# Designing a minibinder against acylphosphatase

The target is a bacterial acylphosphatase: MNEDIYAVNLYVSGRVQGVGFRFYTVRVAKRFGITGWVRNLYDGRVEIYAEGRKPNVQGFIEEIKVGPPSAHVSNVVEHWKKIPKHHFGDFSITF

The starting minibinder is: MKEIIEILERKLRFLLRKLEKIMKAKEENGEDFDEGGEAFAALSAEFDRYDREYNYLKRRAAQ

Co-folded model of the target and the binder:
Amino acid sequence: MNEDIYAVNLYVSGRVQGVGFRFYTVRVAKRFGITGWVRNLYDGRVEIYAEGRKPNVQGFIEEIKVGPPSAHVSNVVEHWKKIPKHHFGDFSITF
Amino acid sequence: MKEIIEILERKLRFLLRKLEKIMKAKEENGEDFDEGGEAFAALSAEFDRYDREYNYLKRRAAQ
């Protein structure tokens, strides 16, 4: 069995700040067992660092592409890497 | 400007911890989280106000 852990940095564009996106992200991360963090960027994007088993990270990303009802996600850039183990114990908002 | 940014950081950390406590309490009780709850909504709005000012000042400091 392959228990590889993957990490992804996501850069989410669109109408994604001031619409509850970060709190939505925390909820989705907990549902998929994702650890990491989420924050707003100065340029209006949302940045996410997510780690977990690849299928779980993939499912998480699909929900991020949907977003909460008040949001409009126009683009999601994904930067994947394999990591030796989780670096975070939970999923939290940062700044 | 640096001192104001540090004050905002402390306020943001405090508010975030309170929001996280509410979310954790709901999870431990097996309840779905409701962002529309009165206490959470008020704290969330306060957090967002300070976060907007923080980001504005951080952007100006980076110029």

None of these binders has been made or tested, so every structure and binding outcome is computed rather than measured.

## The first helix and the loop

Would Met23→Leu + Arg59→Ile hurt the binder's grip on the target? No, binding is predicted to hold steady. Leu23 takes over the contact with target Phe23, and Ile59 rests against target Tyr42 as the arginine does, suggesting that this contact needs no charge. The starting design remains the baseline, the best so far, on which each variant is built.

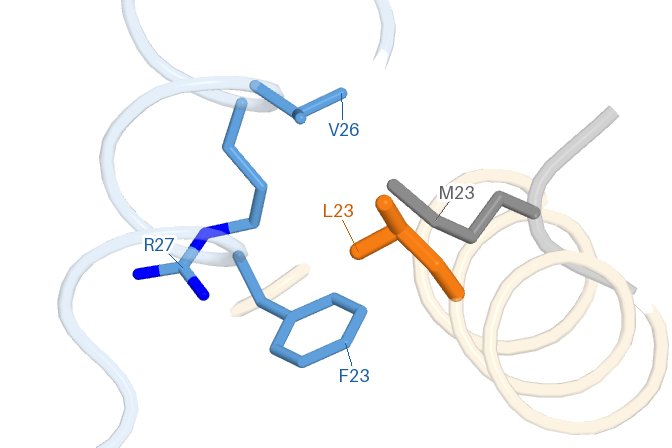
Met23→Leu beside target Phe23, Val26 and Arg27, with the old side chain gray, the new one orange and target residues blue. These views use one predicted model apiece and draw its polar contacts as dashes; some don't hold up in repeat predictions, and the text doesn't count them.

If you tried Glu9→Asp + Glu27→Phe + Phe47→Tyr, what would you anticipate? Essentially no change in predicted binding. Asp9 settles against target Phe95, and Tyr47 against target Arg22 and Ile93, but Phe27 gives up the salt bridge to target Lys30. The gains and the loss may cancel.

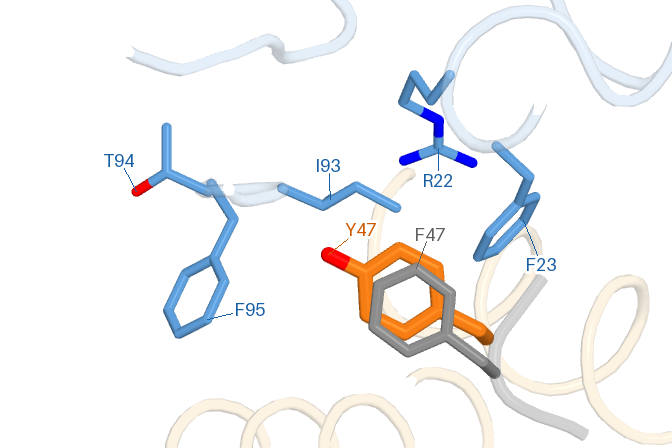
Phe47→Tyr with target Arg22, Ile93 and Phe95.

True or false: Glu9→Val + Leu16→Val would cost some binding. False; modelled binding is retained. Position 9 has only a glancing contact with target Phe95 to lose. Position 16 trades target Ile93 for target Phe23, so it still has a hydrophobic partner.

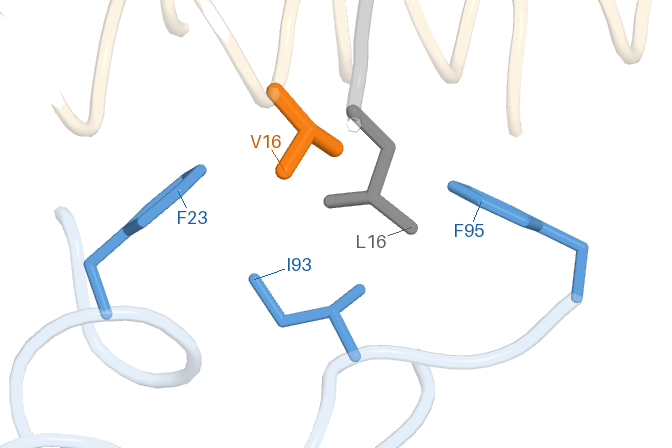
Leu16→Val with target Phe23, Ile93 and Phe95.

What is the predicted binding effect of Glu27→His + Phe33→Leu + Glu35→Asp? None. All three positions let go of the target, including its Lys30 and Arg27. The binder shifts, perhaps compensating by bringing Ser44 onto target Phe23 and Phe47 onto target Arg22 and Ile93.

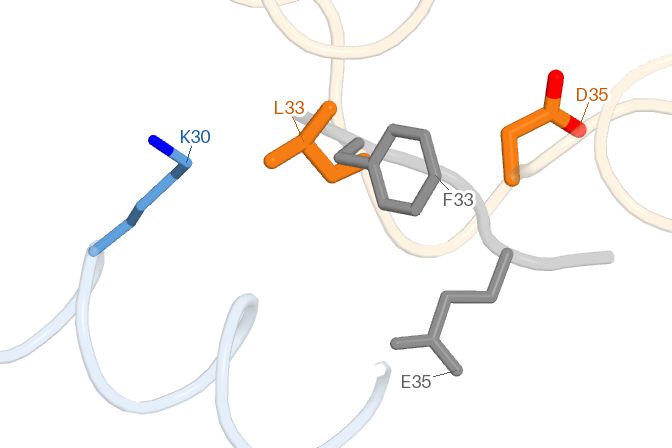
Glu35→Asp + Phe33→Leu with target Lys30, the old binder overlaid on the new pose.

Does Leu16→Met + Glu27→Val + Asp51→Phe undermine what the baseline does well? Yes, predicted binding weakens. Valine cannot form the salt bridge to target Lys30, and a phenyl ring might be awkward where Asp51 grazes target Asn40 and Phe95. The variant has no reliable placement on the target, however, so contacts cannot identify the cause.

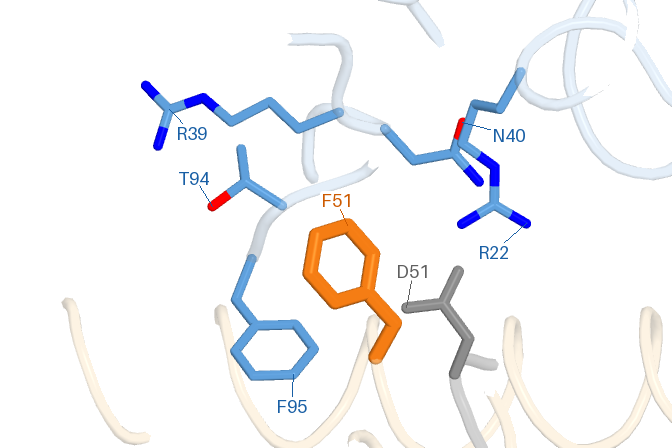
Asp51→Phe with target Arg22, Asn40 and Phe95.

## Around target Phe23 and Tyr42

Would Leu19→Met + Arg59→Gln loosen the binder's hold? No, it is expected to stay about the same. The longer Met19 lies against target Phe23, which leucine only brushes. Gln59 keeps the contact with target Tyr42, joined by binder Tyr56, but the extra packing brings no clear benefit.

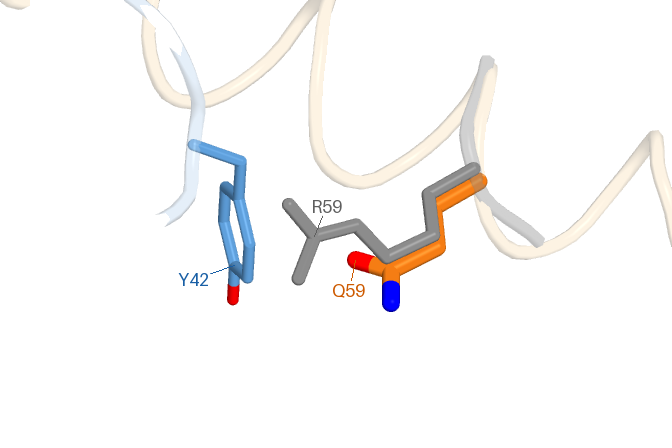
Arg59→Gln with target Tyr42, the old binder overlaid on the new pose.

What would you expect from Glu9→Gln + Glu27→Arg + Phe40→Leu? A decline in predicted binding, with no trustworthy pose to explain it. Arg27 could repel target Lys30, which the glutamate attracts, and Leu40 removes an aromatic partner of target Phe23. Both are plausible costs, but neither is isolated.

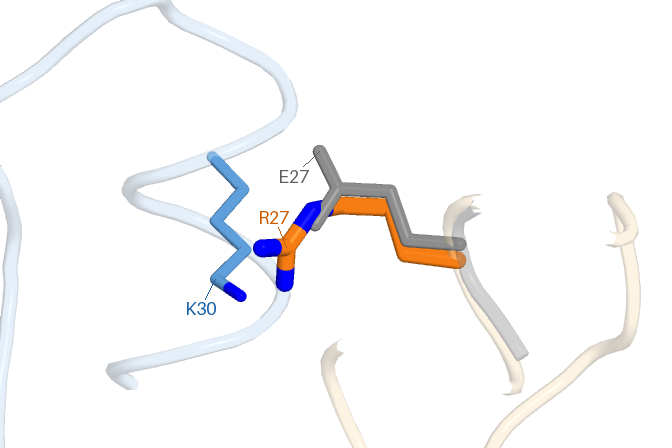
Glu27→Arg with target Lys30, the variant overlaid on the earlier design's pose.

True or false: Asp51→Glu + Lys58→Tyr + Arg59→Phe would sacrifice binding. False; computed binding stays level. With its extra carbon, Glu51 forms a salt bridge to target Arg22 and a hydrogen bond to target Asn40. Phe59 stays on target Tyr42, while Tyr58 finds no lasting partner. The new polar bonds may only repay the cost of shedding water.

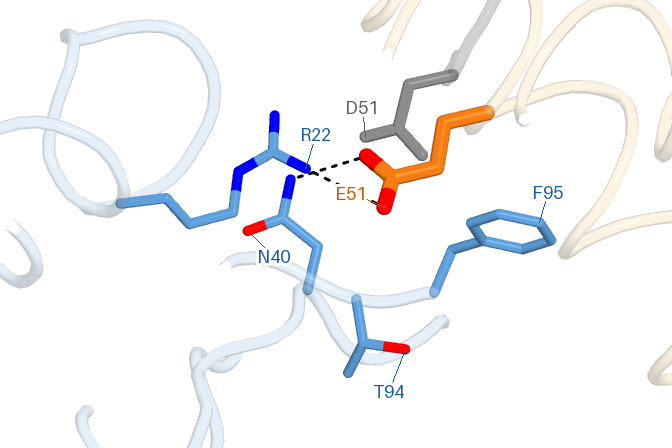
Asp51→Glu with target Arg22, Asn40 and Phe95.

Which word describes predicted binding after Leu19→Ala + Ser44→Ile? Unchanged. The pose shifts, and both new side chains meet target Phe23, as do binder Leu16 and Phe47, while binder Phe40 leaves it. The packing around this ring seems to be rearranged without being improved.

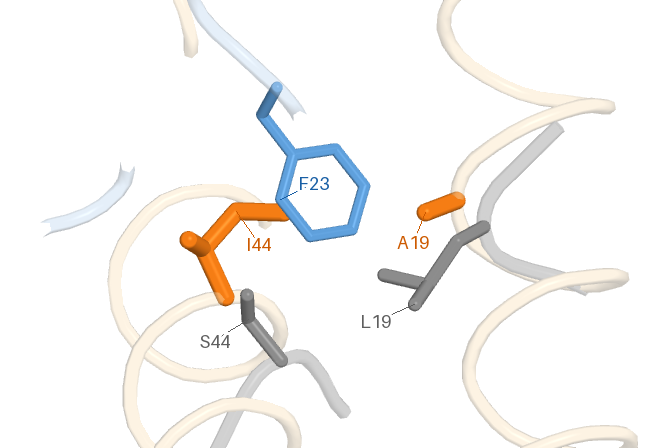
Ser44→Ile + Leu19→Ala with target Phe23.

Does Glu27→Asp + Phe33→Trp undercut the baseline? No, it is predicted to keep pace. Both substitutions conserve the chemistry: Asp27 still pairs with target Lys30, and the larger Trp33 ring covers target Phe23 as well as Arg27. The starting design is still the baseline.

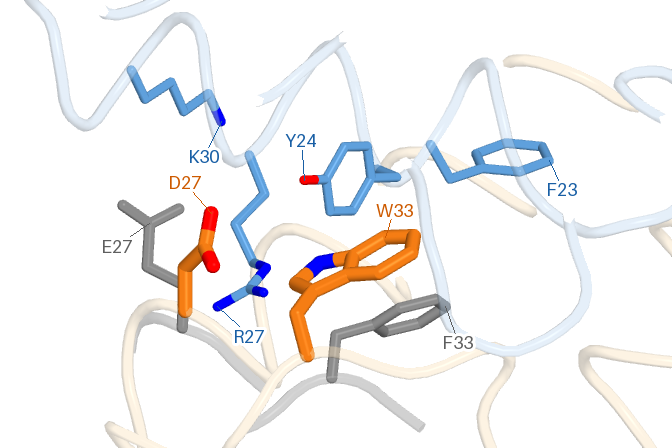
Phe33→Trp + Glu27→Asp with target Phe23, Arg27 and Lys30, the old binder overlaid on the new pose.

## The second helix, facing target Asn40 and Arg22

Would Asp51→Leu + Asn55→Gln hurt the binder's grip? No, it is predicted to improve greatly, and this variant becomes the baseline. Leu51 puts a hydrophobic side chain against target Phe95, where the charged aspartate scarcely makes contact. Gln55 keeps the packing with target Tyr42 and, being longer than asparagine, reaches the backbone of target Asn40 to form a hydrogen bond. Both look well matched to their surroundings, but they arrive together and the credit cannot be divided.

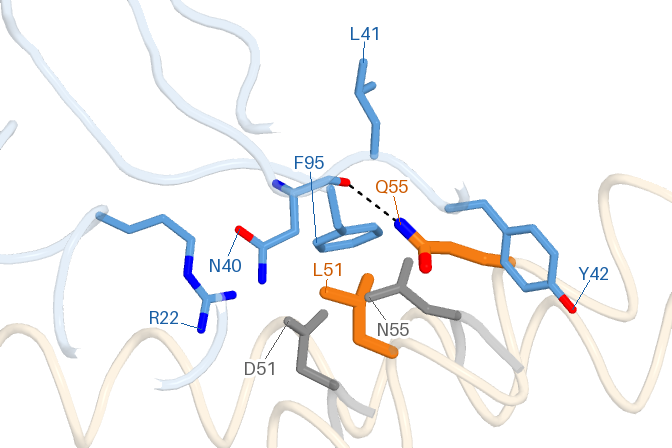
Asn55→Gln + Asp51→Leu with target Asn40, Tyr42 and Phe95.

If you next tried Leu19→Ile + Phe47→Ser + Arg52→Tyr, what would happen? Predicted binding falls sharply. In the baseline, Leu19 rests on target Phe23, while Phe47 and Arg52 skim target Arg22 and Tyr42 respectively. A small, polar Ser47 might leave a gap in the binder's own packing, but the variant has no dependable pose to check that against.

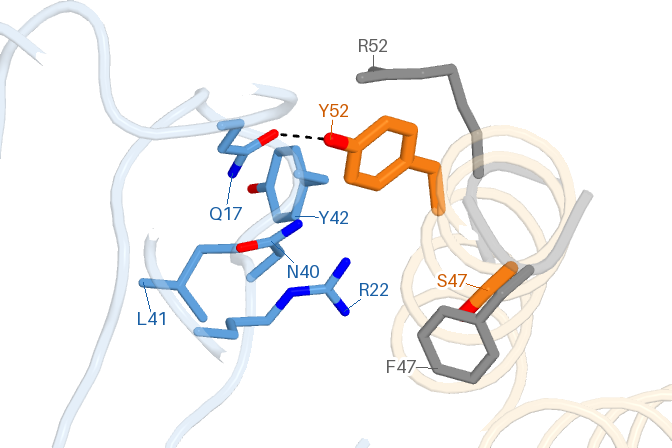
Arg52→Tyr + Phe47→Ser with target Arg22, Asn40 and Tyr42.

True or false: Ser44→Glu + Phe47→Leu would cost some binding. False; the design gains predicted binding and becomes the baseline. Ser44 only grazes target Phe23, whereas Glu44 lies against target Gly18, accepts a backbone hydrogen bond from target Gly20 and forms a salt bridge with target Arg22. A backbone amide beside an arginine is a natural home for a carboxylate, which may explain the gain.

Leu47 makes only light contact, though it could contribute by making room. Elsewhere, binder Phe33 picks up target Gly20 and Pro68, binder Leu16 meets target Phe23, and binder Met23 leaves target Val26.

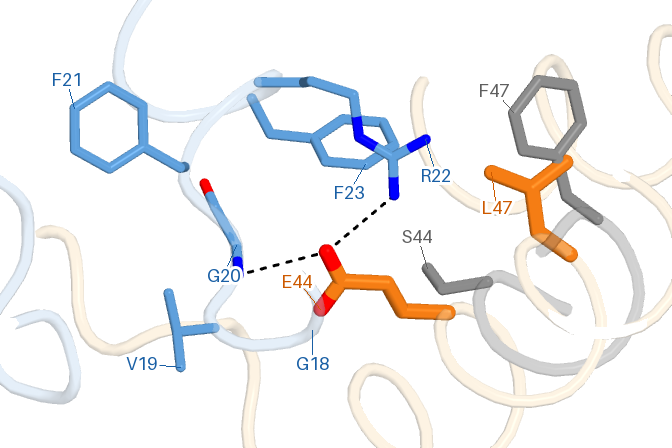
Ser44→Glu + Phe47→Leu with target Gly18, Gly20, Arg22 and Phe23.

What does Phe33→Lys + Glu44→Gln mean for predicted binding? Decline, and a large one. Lys33 abandons the ring's contacts with target Gly20, Phe23, Tyr24, Arg27 and Pro68. Gln44, similar in shape to glutamate but neutral, loses the salt bridge and backbone hydrogen bond and rests on target Phe23. The pose also shifts, taking binder Leu51 off target Phe95. Either substitution could be responsible.

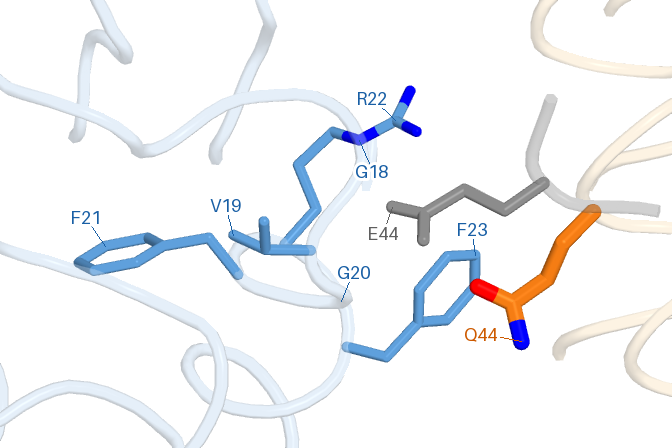
Glu44→Gln with target Gly18, Gly20, Arg22 and Phe23.

Does Phe33→Ile + Glu44→Ile undermine the baseline's strengths? Yes, modelled binding is weaker. Ile33 holds on to target Phe23 and Arg27, which may be why the drop is smaller than with the previous pair. Ile44 touches target Phe23 but cannot replace the bonds to target Gly20 and Arg22. Being hydrophobic is apparently not enough for these two positions.

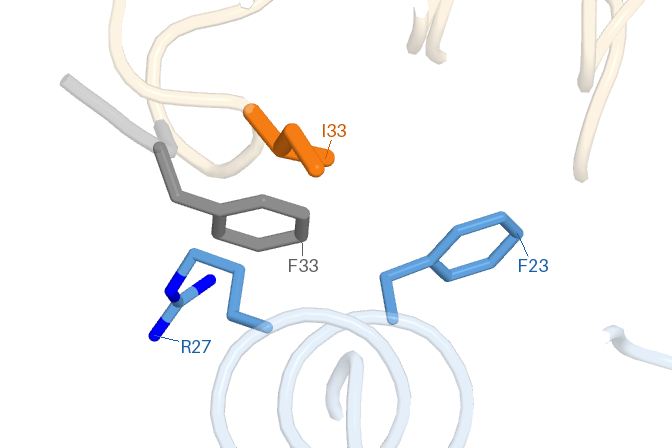
Phe33→Ile with target Phe23 and Arg27, the old binder overlaid on the new pose.

## From target Phe95 across to Ser70

Would Leu12→Met + Leu47→Phe + Gln55→Asn weaken the binder's hold? Yes, and the predicted loss is large. Met12 stays on target Phe95 and Phe47 leans on target Arg22. The shorter Asn55 still meets target Tyr42 but loses the hydrogen bond to the backbone of target Asn40. That missing bond is a likely cause, although restoring Phe47 may also matter.

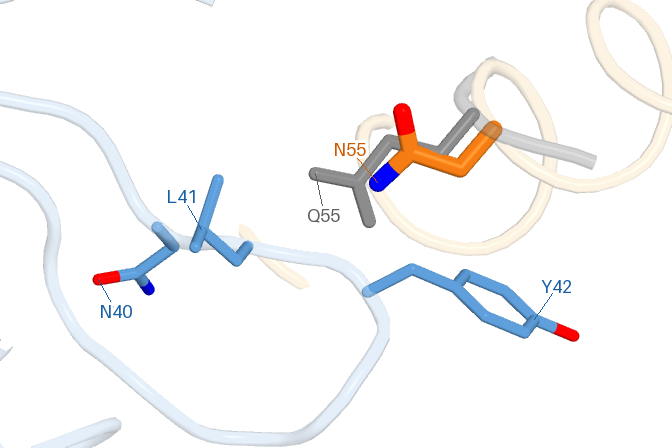
Gln55→Asn with target Asn40, Leu41 and Tyr42.

What outcome would you anticipate from Glu9→Asp + Leu12→Met + Glu20→Leu? An improvement in predicted binding, making this the baseline. Leu20 sits against target Phe23, a ring that the charged glutamate hardly reaches. Met12 preserves the contact with target Phe95, which Asp9 just brushes. Binder Glu35 also gains packing with target Val19 and a hydrogen bond to target Ser70.

Better hydrophobic cover for target Phe23 is a reasonable explanation, though Leu20 is not tried alone. The presence of Met12 here suggests it is not the main problem in the previous variant.

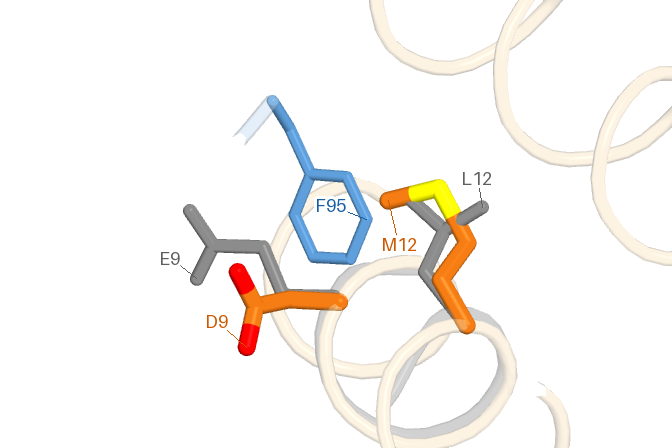
Leu12→Met + Glu9→Asp with target Phe95.

True or false: Ile7→Ser + Met23→Leu + Glu35→Pro would give up some binding. False; binding is predicted to be retained. Position 7 has no stable target contact either way, and Leu23 keeps target Phe23 but loses Val26. Pro35 touches target Gly20 in place of Val19, Pro69 and Ser70, so the hydrogen bonds from Glu35 appear dispensable.

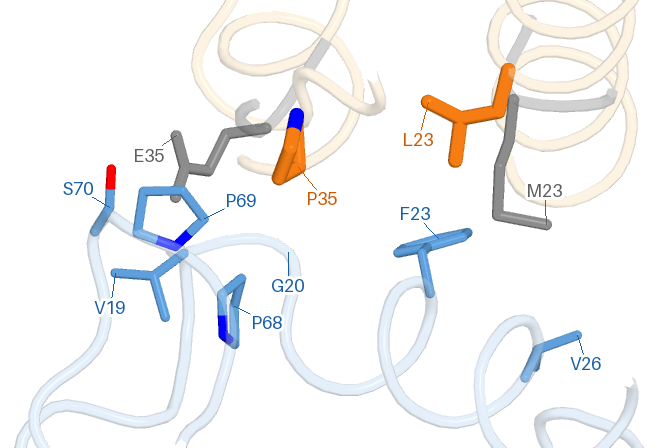
Glu35→Pro + Met23→Leu with target Val19, Gly20, Phe23, Val26 and Ser70.

What is the computed binding effect of Met23→Leu + Ala25→Arg + Ala61→Glu? None. Leu23 again keeps target Phe23 while releasing Val26. Neither new charge engages the target, which probably explains why they are tolerated, and the baseline stands.

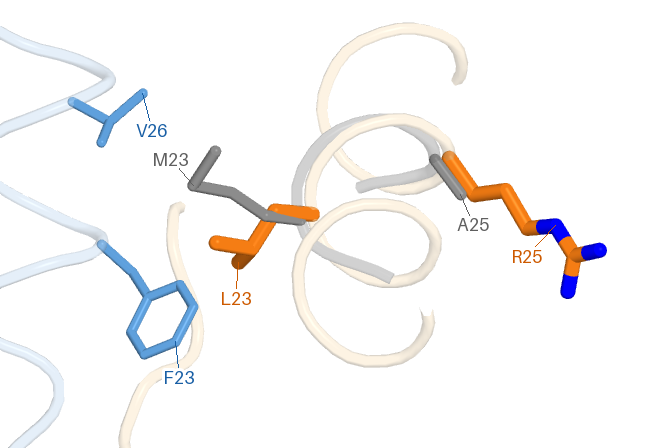
Met23→Leu + Ala25→Arg with target Phe23 and Val26.

## The interface as a whole

The best design carries Glu9→Asp + Leu12→Met + Glu20→Leu + Ser44→Glu + Phe47→Leu + Asp51→Leu + Asn55→Gln. It is predicted to bind far better than the starting design, with a confidently modelled interface.

Its sequence is: MKEIIEILDRKMRFLLRKLLKIMKAKEENGEDFDEGGEAFAALEAELDRYLREYQYLKRRAAQ

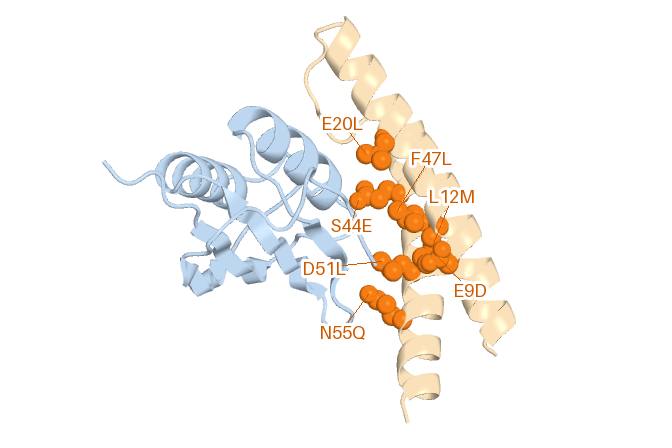
The final complex, with the target pale blue, the binder pale orange and side chains that differ from the start as orange spheres.

The predictions favor hydrophobic cover for two target rings. Binder Leu16, Leu19, Leu20, Met23, Phe33 and Phe40 surround target Phe23, while binder Met12, Leu51 and Tyr54, joined by Arg13, meet target Phe95.

They also favor polar side chains long enough to reach the target's backbone. Binder position 44 suits a glutamate, which bonds to target Gly20 and shares target Arg22 with binder Asp48. Position 55 suits a glutamate, which bonds to target Asn40 while lying against target Tyr42. Positions 23, 35 and 59 are more forgiving, and extra contacts alone often leave predicted binding unchanged.

The warnings all come from combined substitutions, so they are provisional. The predictions argue against shortening Gln55, or removing the charge of Glu44 together with the ring of Phe33. Less firmly, they disfavor arginine at binder position 27, leucine at 40, serine at 47 and phenylalanine at 51.